A nanobody against 2-phospho-L-lactate guanylyltransferase

Target, the enzyme from Nitrososphaerota: MRTAAIIPVKSFERAKTRLGIGGRRRSELCRLMLAEVLGAAAGSSHIDEVVVVTRDPEAARMGRGAGATVLDDPEEAGVNEAIAIADRHVAGSGLDASIVLPQDIPFMTSDEIAFLMGHAAPPSFVIVVPSRRFDGTNALVRMPGGIMRTHYDEDSYRIHLAEAGKVTPNAALLFSAGMMADIDTMEDITQMPEAGRKPDVARRIREIAGA

Starting nanobody: QVQLQESGGGLVQAGGSLRLSCAASERTLSDYTMGWFRQGPGKEREFAAAINWKFDITYYADSVKGRFTISRDNDKNTVYLQMNSLKPDDTAVYYCAAARNPNIIPVNGQSFYDYWGQGTQVTVSS

The two are predicted to dock like this:
């Protein structure tokens, strides 16, 4: 089973405005978090291609530096549209499955990717990893890679599971602590429940945010 | 190995209620995700509800949401399915299932469940 990791990346200046910190610090934080997500994806033996979708020149540079395929997202119309760009690429490349990985899960590890992919159910399946607050989706595995459209803008893990049930007999909700630990608000930084996984990264996140 | 035994099925009038029980042979249900599936006459087995102890999460199929409640009693090693506002379409054999991995709730993926009960018949008459 050949798998693409799809990493949609919003322009750093427009990302994470809910943190309430200055734009330079937001960009620095987004850079740090993306580096961790790229490193985990590129270091996984279960990922055959990393696909970064972005209009941000720094995110594109980081993607190329990690060996990723970088696709343009010129309109930056939303995360679901960015994933659709990647889905067309994946379909044309003969890859079997895809995993969407948000840019903001810095405590995710390659071991968690291996754990998730160990639950694969070919030839057709969907696995949803929720956000830790259970109000959205973080990771999403699909086989075939574009088997359904994504709904990240809609408080989405229940929507993703419902849509998966229409297209495959093999759908599951899966819990993986590092994949569930997105950083979106100052409260997330204050609590930072997975900080112990990457203590240097956690320290840098706090320093950047002034926490 | 976990052995699962359902009970509490029976005949009930439409609009009525039943409570199903699933007793497990092992004393540590907290290491599993527990689910209920059902198979109506001439139909494929379908997901109804699941409970995951580790994250305190329940999940329901749309067809039963708001009417069915999954719950547990750790002291009795038992999972329950409270079924309210029953309809004739709820007539089915109900199966309890357990997935060894506490980090997953399989919602359509019957292959993710490792252990299954023998089932209990629920019949809802109009």
């Amino acid at each position: 089973m050949r798998t693409a990791a799809i990493i949609p990346v919003k322009s750093f200046e427009r990302a994470k405005t809910r943190l309430g910190i200055g734009g330079r610090r937001r960009s620095e934080l987004c850079r740090l978090m993306l580096a961790e997500v790229l490193g985990a994806a590129a270091g996984s033996s279960h990922i055959d291609e990393v696909v970064v979708v972005t209009r941000d020149p720094e995110a594109a540079r980081m993607g190329r530096g990690a060996g990723a395929t970088v696709l343009d997202d010129p309109e930056e119309a939303g995360v679901n549209e960015a994933i659709a760009i990647a889905d067309r690429h994946v379909a044309g490349s003969g890859l079997d499955a895809s995993i969407v990985l948000p840019q903001d899960i810095p405590f995710m590890t390659s071991d968690e990717i291996a754990f998730l992919m160990g639950h694969a159910a070919p030839p057709s399946f969907v696995i949803v990893v929720p956000s830790r607050r259970f109000d959205g989706t973080n990771a999403l595995v699909r086989m075939p890679g574009g088997i359904m459209r994504t709904h990240y803008d809609e408080d989405s893990y229940r929507i993703h599971l419902a849509e998966a049930g229409k297209v495959t007999p093999n759908a599951a909700l899966l819990f993986s602590a590092g994949m569930m630990a997105d950083i979106d608000t100052m409260e997330d930084i204050t609590q930072m429940p997975e900080a112990g996984r990457k203590p240097d990264v956690a320290r840098r996140i706090r320093e950047i945010a002034g926490a | 190995q976990v052995q699962l035994q359902e009970s509490g099925g029976g005949l009930v009038q439409a609009g009525g209620s039943l409570r199903l029980s699933c007793a497990a042979s092992e004393r540590t249900l907290s290491d599993y995700t527990m689910g209920w599936f059902r198979q109506g006459p001439g139909k494929e087995r379908e997901f109804a509800a699941a409970i995951n102890w580790k994250f305190d999460i329940t999940y329901y199929a749309d067809s039963v949401k708001g009417r069915f409640t999954i719950s547990r009693d750790n002291d009795k090693n038992t999972v329950y399915l409270q079924m309210n506002s029953l309809k004739p379409d709820d007539t089915a054999v109900y199966y309890c299932a357990a997935a060894r991995n506490p980090n997953i709730i399989p919602v359509n993926g019957q292959s993710f469940y490792d252990y299954w009960g023998q089932g209990t018949q629920v019949t809802v008459s109009s």

The site centres on a target strand, Ala171 to Leu174, flanked by the loop residues Pro169 and Phe175. Nearby lie the target's Pro130 and Phe134 and its helical residues Phe115, His119, Arg158 and Leu161. The nanobody's CDR3 loop runs along the strand, making backbone hydrogen bonds, while CDR2 rests against target Phe134, Phe175, Arg158 and Leu161.

All structures here are computer models, and every effect on binding is predicted from them rather than measured. Each step alters the parent, meaning the best design so far. Numbering is sequential along each chain and follows no antibody scheme.

1. Asn103→Arg and Pro106→Leu, both in CDR3, are together predicted to stabilize the complex. Arg103 keeps asparagine's contact with target Phe115 and its backbone hydrogen bond to Phe175. Where Pro106 only grazes the strand, Leu106 packs against target Leu173 and hydrogen-bonds to its backbone. Nanobody Ile105 also reaches target Pro130 and Phe134, and nanobody Tyr59 bonds to the backbone of target Leu161, although Ile104 and Val107 of CDR3 give up some strand contacts. Leucine supplies the backbone NH that proline lacks, which may help, but neither replacement is tested alone. Both are carried forward.

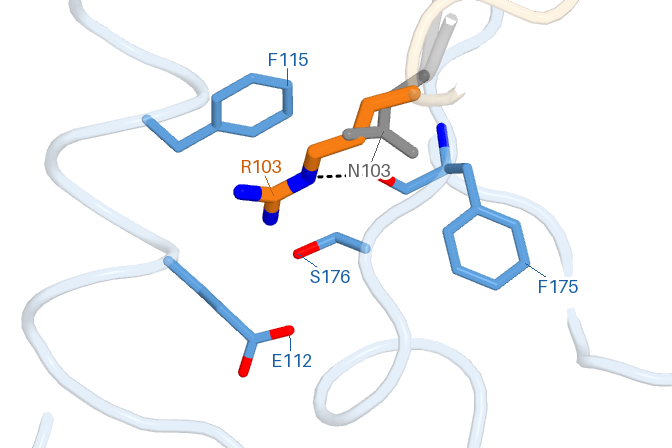
Asn103→Arg, with the old side chain gray, the new one orange, and target Glu112, Phe115, Phe175 and Ser176 blue. Dashes in these pictures mark polar contacts in a single prediction; a bond that most other predictions lack is treated as absent in the text.

2. Phe112→Asp in CDR3 is predicted to bind far worse. The phenyl ring lies against target His119, which the short aspartate scarcely reaches, and nanobody Ile105 loses target Pro130. Loss of aromatic packing is a likely cause. The parent is kept.

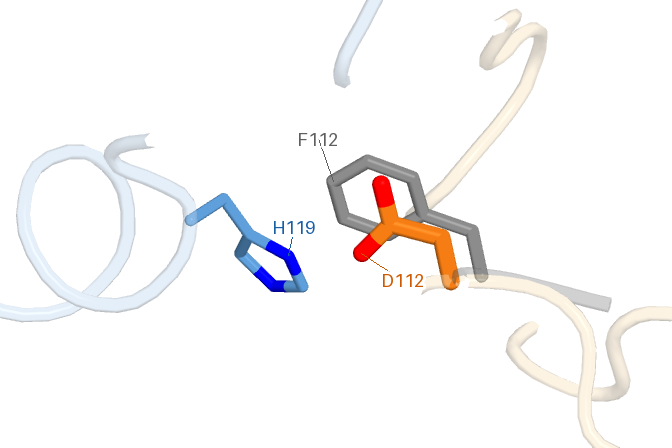
Phe112→Asp beside target His119.

3. Asn108→Trp in CDR3 gives a far poorer predicted binder and is dropped. Asparagine bonds to the backbone of target Ala171 through both its main chain and its side chain. Tryptophan keeps the main-chain bond and adds contact with target Leu161, but this apparently cannot make up for the missing amide.

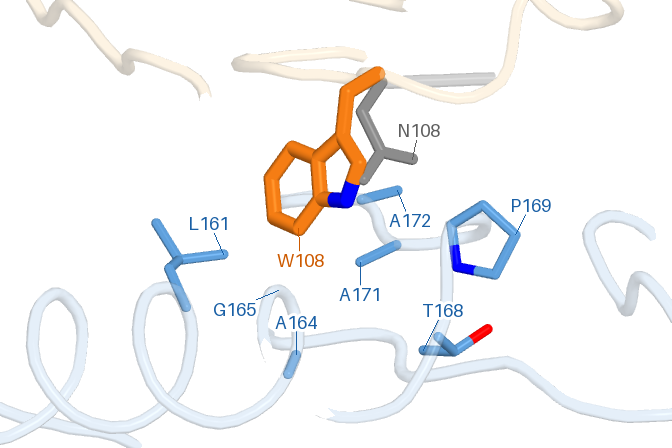
Asn108→Trp among target Leu161, Pro169 and Ala171.

4. Ala99→Leu with Phe112→Pro, both in CDR3, is predicted to destabilize the complex. Position 99 has no consistent target contact in either form, while proline gives up the packing against target His119. The nanobody shifts, gaining hydrogen bonds to target Arg158 and His119 but losing the one to Leu161, and its Ile105 leaves target Pro130 and Phe134. The two effects cannot be separated, and neither replacement is kept.

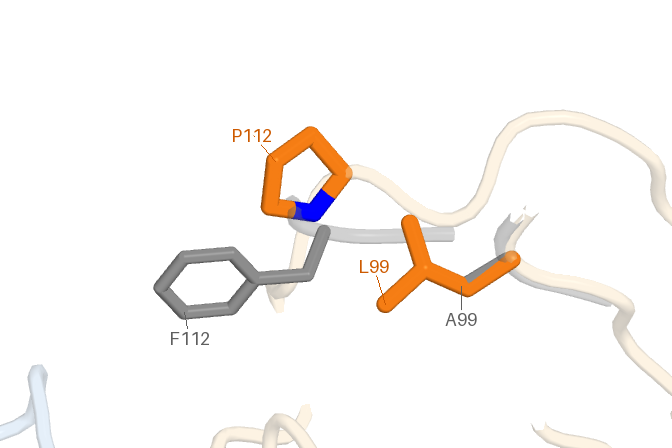
Phe112→Pro and Ala99→Leu, with the old nanobody laid onto the new pose.

5. With Thr58→Pro in CDR2, the nanobody is predicted to bind worse. Only a marginal contact with target Arg158 is lost locally, but in CDR3 Ile105 parts from target Pro130, Phe134 and Leu174. Proline's rigid backbone may alter how the loops sit. Threonine stays.

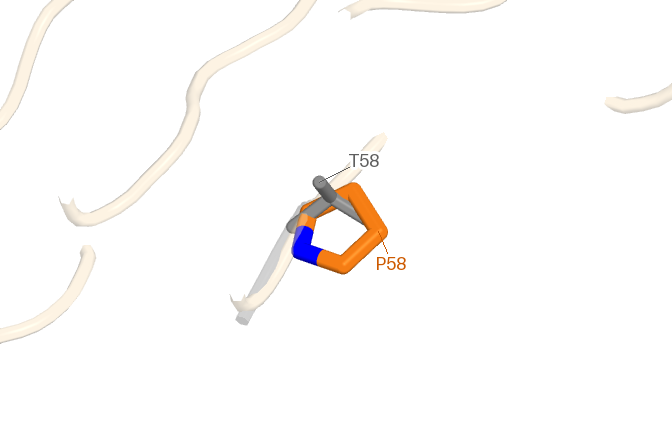
Thr58→Pro, with no target residue near enough to draw.

6. Ile104→Glu in CDR3 is predicted to destabilize the complex greatly. Glutamate still touches target Leu174 and adds a hydrogen bond to His119. However, nanobody Tyr59 loses its bond to target Leu161, and nanobody Ile105 loses target Pro130 and Phe134. Placing a charge against leucine may cost more than the new bond returns, and the parent stands.

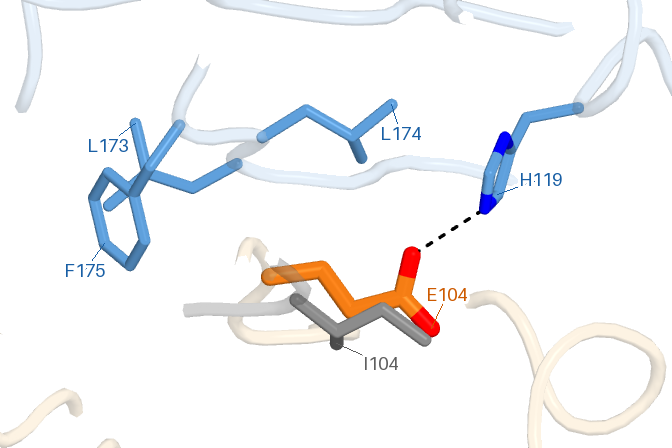
Ile104→Glu near target His119 and Leu174.

7. The CDR3 pair Arg103→Tyr and Val107→Glu makes a much poorer predicted binder and is discarded. In the parent these positions meet target Phe115 and Ala172, respectively. The variant cannot be placed reliably on the target, so its contacts offer no explanation, though a carboxylate seems ill suited to alanine's nonpolar surface.

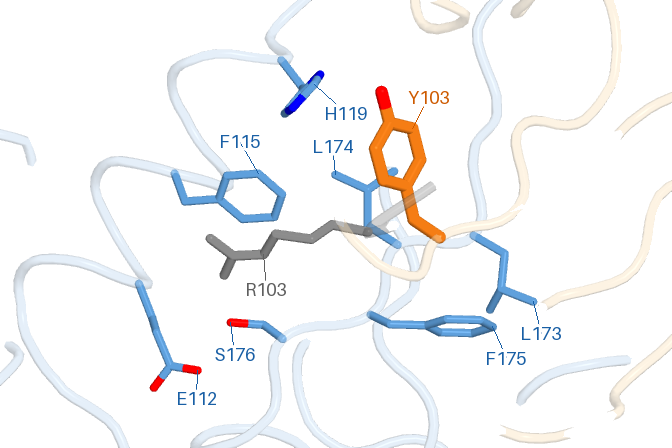
Arg103→Tyr with target Phe115, His119 and Phe175.

8. Leu106→Trp combined with Val107→Asn is predicted to bind far worse. The parent's two aliphatic CDR3 side chains cover target Leu173 and Ala172. With one enlarged and the other made polar, no dependable binding arrangement emerges, and this step alone cannot apportion the loss. The parent is unchanged.

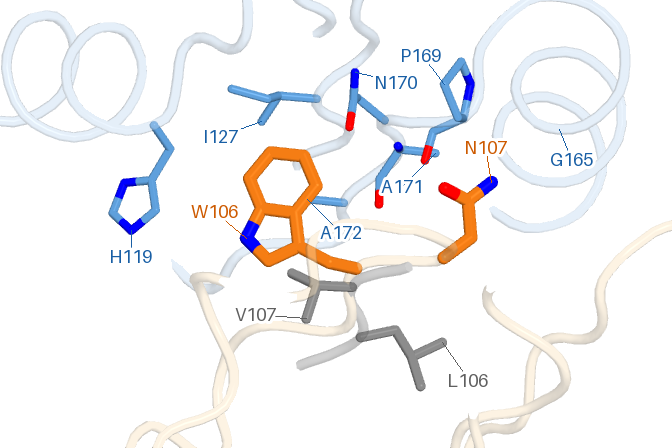
Leu106→Trp and Val107→Asn laid onto the parent's pose, near target Ile127, Ala171 and Ala172.

9. Leu106→Trp alone is predicted to bind worse and is not kept. The indole contacts target Ile127 and Asn170 to Ala172, but forfeits leucine's packing and backbone bond with target Leu173. It is probably too bulky for leucine's place. The loss is milder than in step 8, suggesting that Val107→Asn does additional harm there.

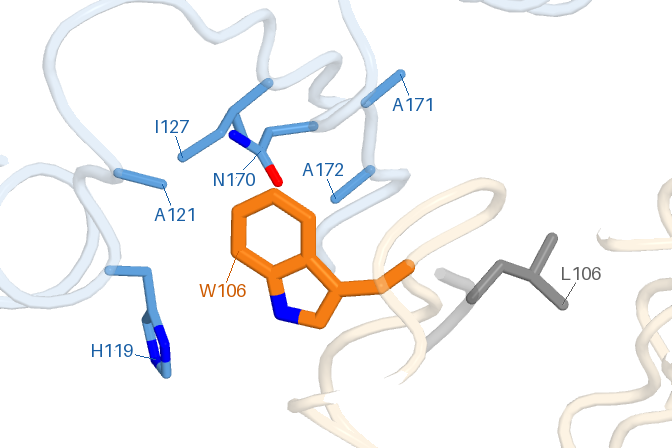
Leu106→Trp near target Ile127 and Asn170 to Ala172, with the old nanobody laid onto the new pose.

10. Ile57→Val in CDR2 yields a better predicted binder, which becomes the parent. Isoleucine packs against target Phe134, whereas valine, one carbon smaller, only brushes Phe134 and Tyr157. The contacts do not explain the gain.

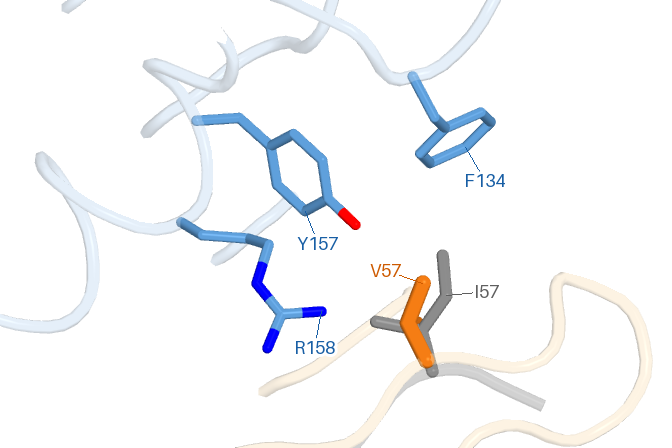
Ile57→Val beside target Phe134, Tyr157 and Arg158.

11. Gly109→Ser in CDR3 is predicted to stabilize the complex and is carried forward. Glycine lies at the fringe of target Pro169, and serine makes similarly faint contact with Pro169 and Asn170. Serine may restrain the loop more than glycine does, but the contacts reveal no clear cause.

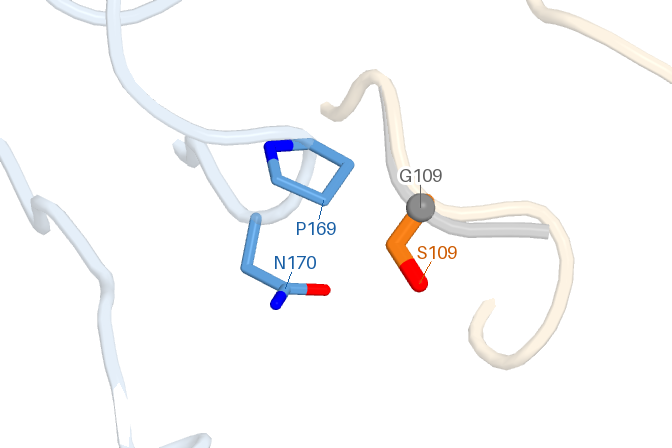
Gly109→Ser beside target Pro169 and Asn170.

12. Thr58→Ser in CDR2 leaves predicted binding about the same. Both residues just graze target Arg158, so threonine's methyl group appears to matter little. The parent retains Thr58.

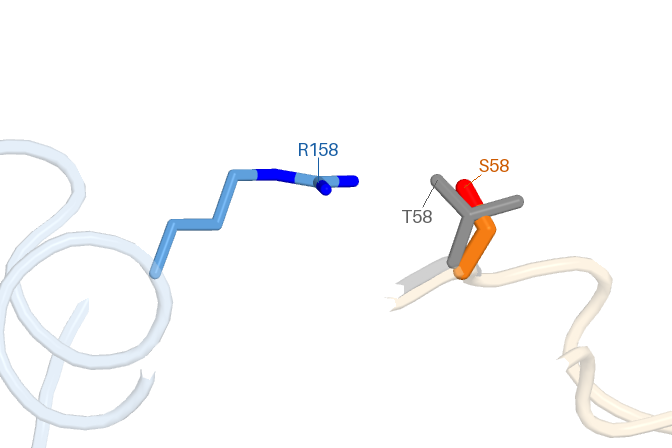
Thr58→Ser beside target Arg158.

13. Arg103→Gly and Leu106→Ile are together predicted to destabilize the complex severely. In the parent's CDR3, arginine lies on target Phe115, and leucine now touches both target Leu161 and Leu173. Glycine removes a side chain, and isoleucine branches next to the paired backbone. Either could disturb the loop, but the variant's placement is too uncertain to tell, and both are dropped.

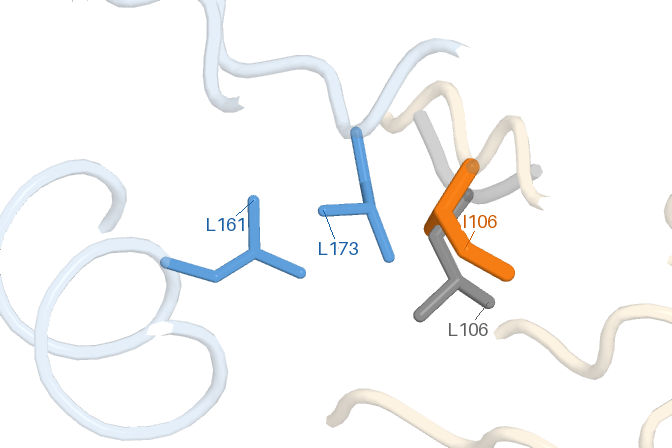
Leu106→Ile laid onto the parent's pose, with target Leu161 and Leu173.

14. Ile105→Phe produces a far poorer predicted binder. This CDR3 isoleucine nestles among target Pro130, Phe134, Leu173, Leu174 and Phe175 while bonding to the Leu173 backbone. The variant has no reliable modelled position, plausibly because a rigid ring does not fit this pocket. Isoleucine stays.

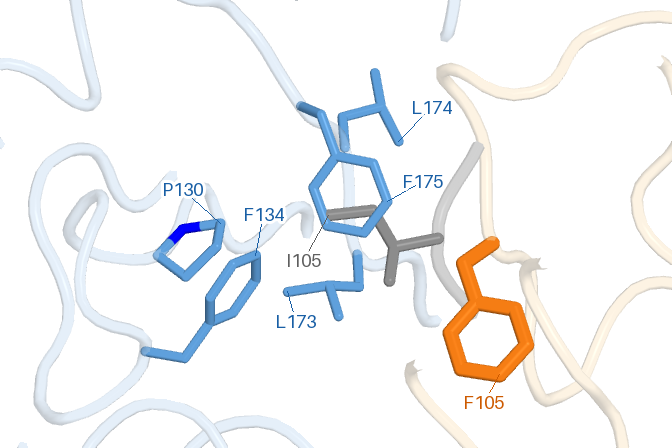
Ile105→Phe among target Pro130, Phe134 and Leu173 to Phe175.

15. After Leu106→Asn in CDR3, the nanobody is predicted to bind much worse. Asparagine is close to leucine in size, but its amide is a poor match for target Leu161 and Leu173. The new contacts are uncertain, yet the result suggests that this position needs nonpolar character. Leucine is retained.

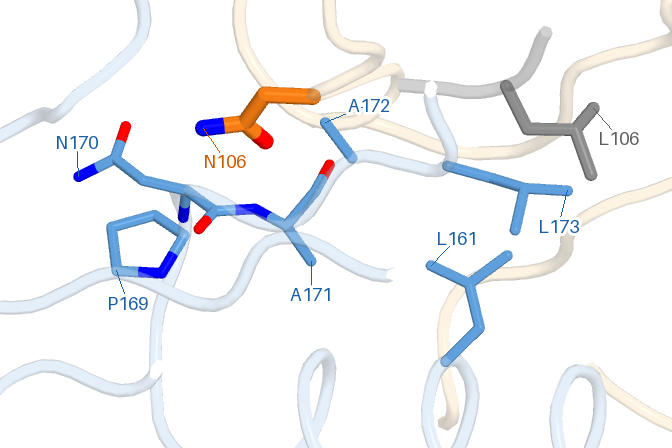
Leu106→Asn laid onto the parent's pose, near target Leu161 and Leu173.

16. Asn108→Asp in CDR3 is predicted to destabilize the complex sharply and is rejected. The parent's asparagine rests on target Pro169 and Ala171 and bonds to the latter's backbone. Aspartate has nearly the same shape, but its charged side chain cannot donate a hydrogen bond. No trustworthy pose confirms this explanation, although it agrees with step 3.

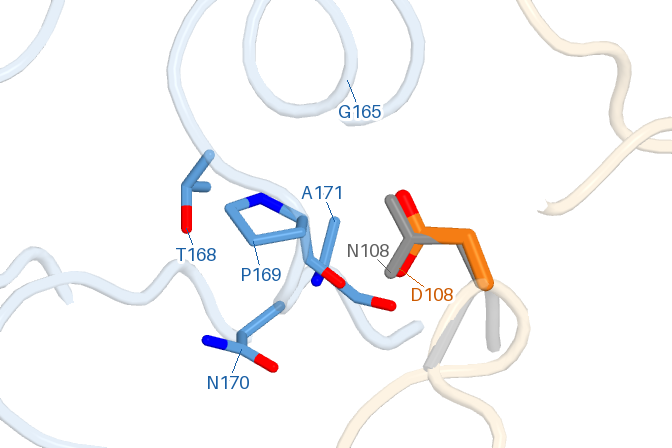
Asn108→Asp laid onto the parent's pose, near target Pro169 and Ala171.

17. Val107→Phe in CDR3 is predicted to bind far worse. Valine sits on target Ala172, whereas the ring lies against target Leu161 and Leu173. Despite some new contacts elsewhere, nanobody Ile105 loses target Pro130, Phe134 and Leu174, suggesting that the added bulk pulls it from its pocket. The parent stands.

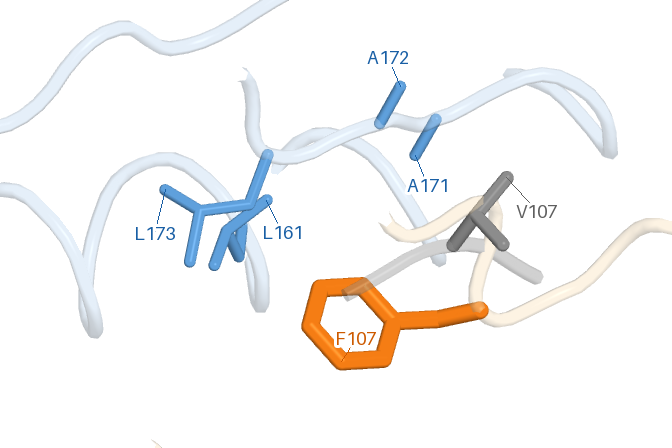
Val107→Phe with target Leu161 and Ala171 to Leu173.

18. Pro102→Trp in CDR3 gives a much poorer predicted binder and is not adopted. Proline hardly meets target Phe175, and the variant cannot be positioned with confidence, so contacts do not account for the loss. Proline may instead help shape the loop.

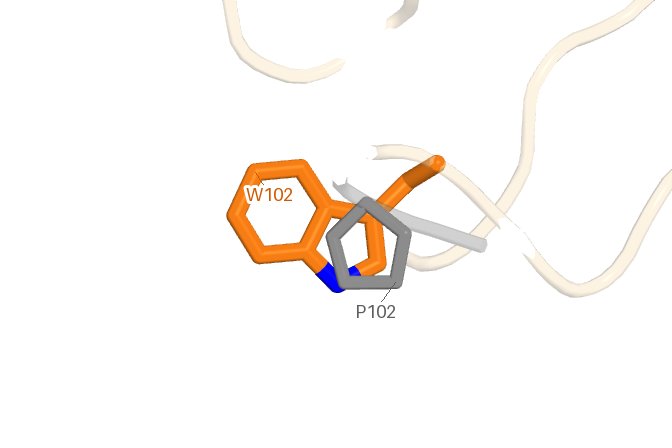
Pro102→Trp, with no target residue near enough to draw.

The best design is the parent from step 11, carrying Ile57→Val, Asn103→Arg, Pro106→Leu and Gly109→Ser. It is predicted to bind far better than the starting nanobody, and its interface is modelled with confidence.

Final nanobody: QVQLQESGGGLVQAGGSLRLSCAASERTLSDYTMGWFRQGPGKEREFAAAINWKFDVTYYADSVKGRFTISRDNDKNTVYLQMNSLKPDDTAVYYCAAARNPRIILVNSQSFYDYWGQGTQVTVSS

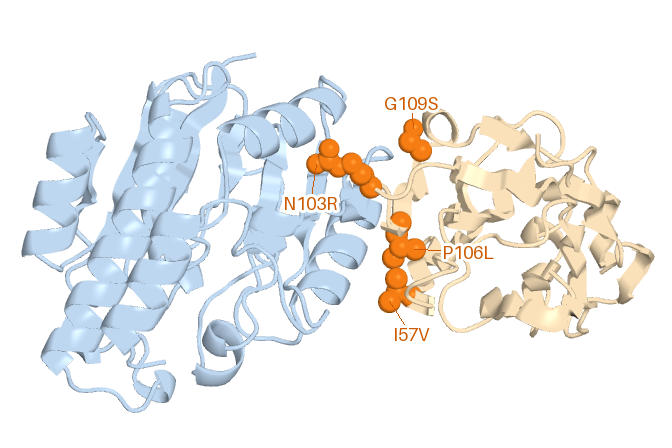
The final complex, with the target pale blue, the nanobody pale orange and the side chains that differ from the start as orange spheres.

Against this target, the predictions favor a CDR3 whose backbone pairs with target Ala171, Leu173 and Phe175 and whose side chains at positions 104 to 107 are aliphatic and of moderate size. Ile104 covers target Leu174, Ile105 fills the pocket by target Pro130 and Phe134, Leu106 spans target Leu161 and Leu173, and Val107 rests on target Ala172. Around this core, they favor the amide of Asn108 for the target Ala171 backbone and the ring of Phe112 for target His119. Arg103 lies on target Phe115, though its own contribution is unresolved. CDR2 adds aromatic contacts, with Phe55 on target Phe134 and Phe175, and Tyr59 on target Leu161. Valine at 57 and serine at 109 are preferred for less evident reasons.

The predictions disfavor large rings at nanobody positions 105 to 108, polar or charged side chains in the aliphatic stretch, aspartate at 108 or 112, proline at 58 and tryptophan at 102. Every variant that loosens the packing of Ile105 is predicted to bind worse, whatever contacts it gains elsewhere.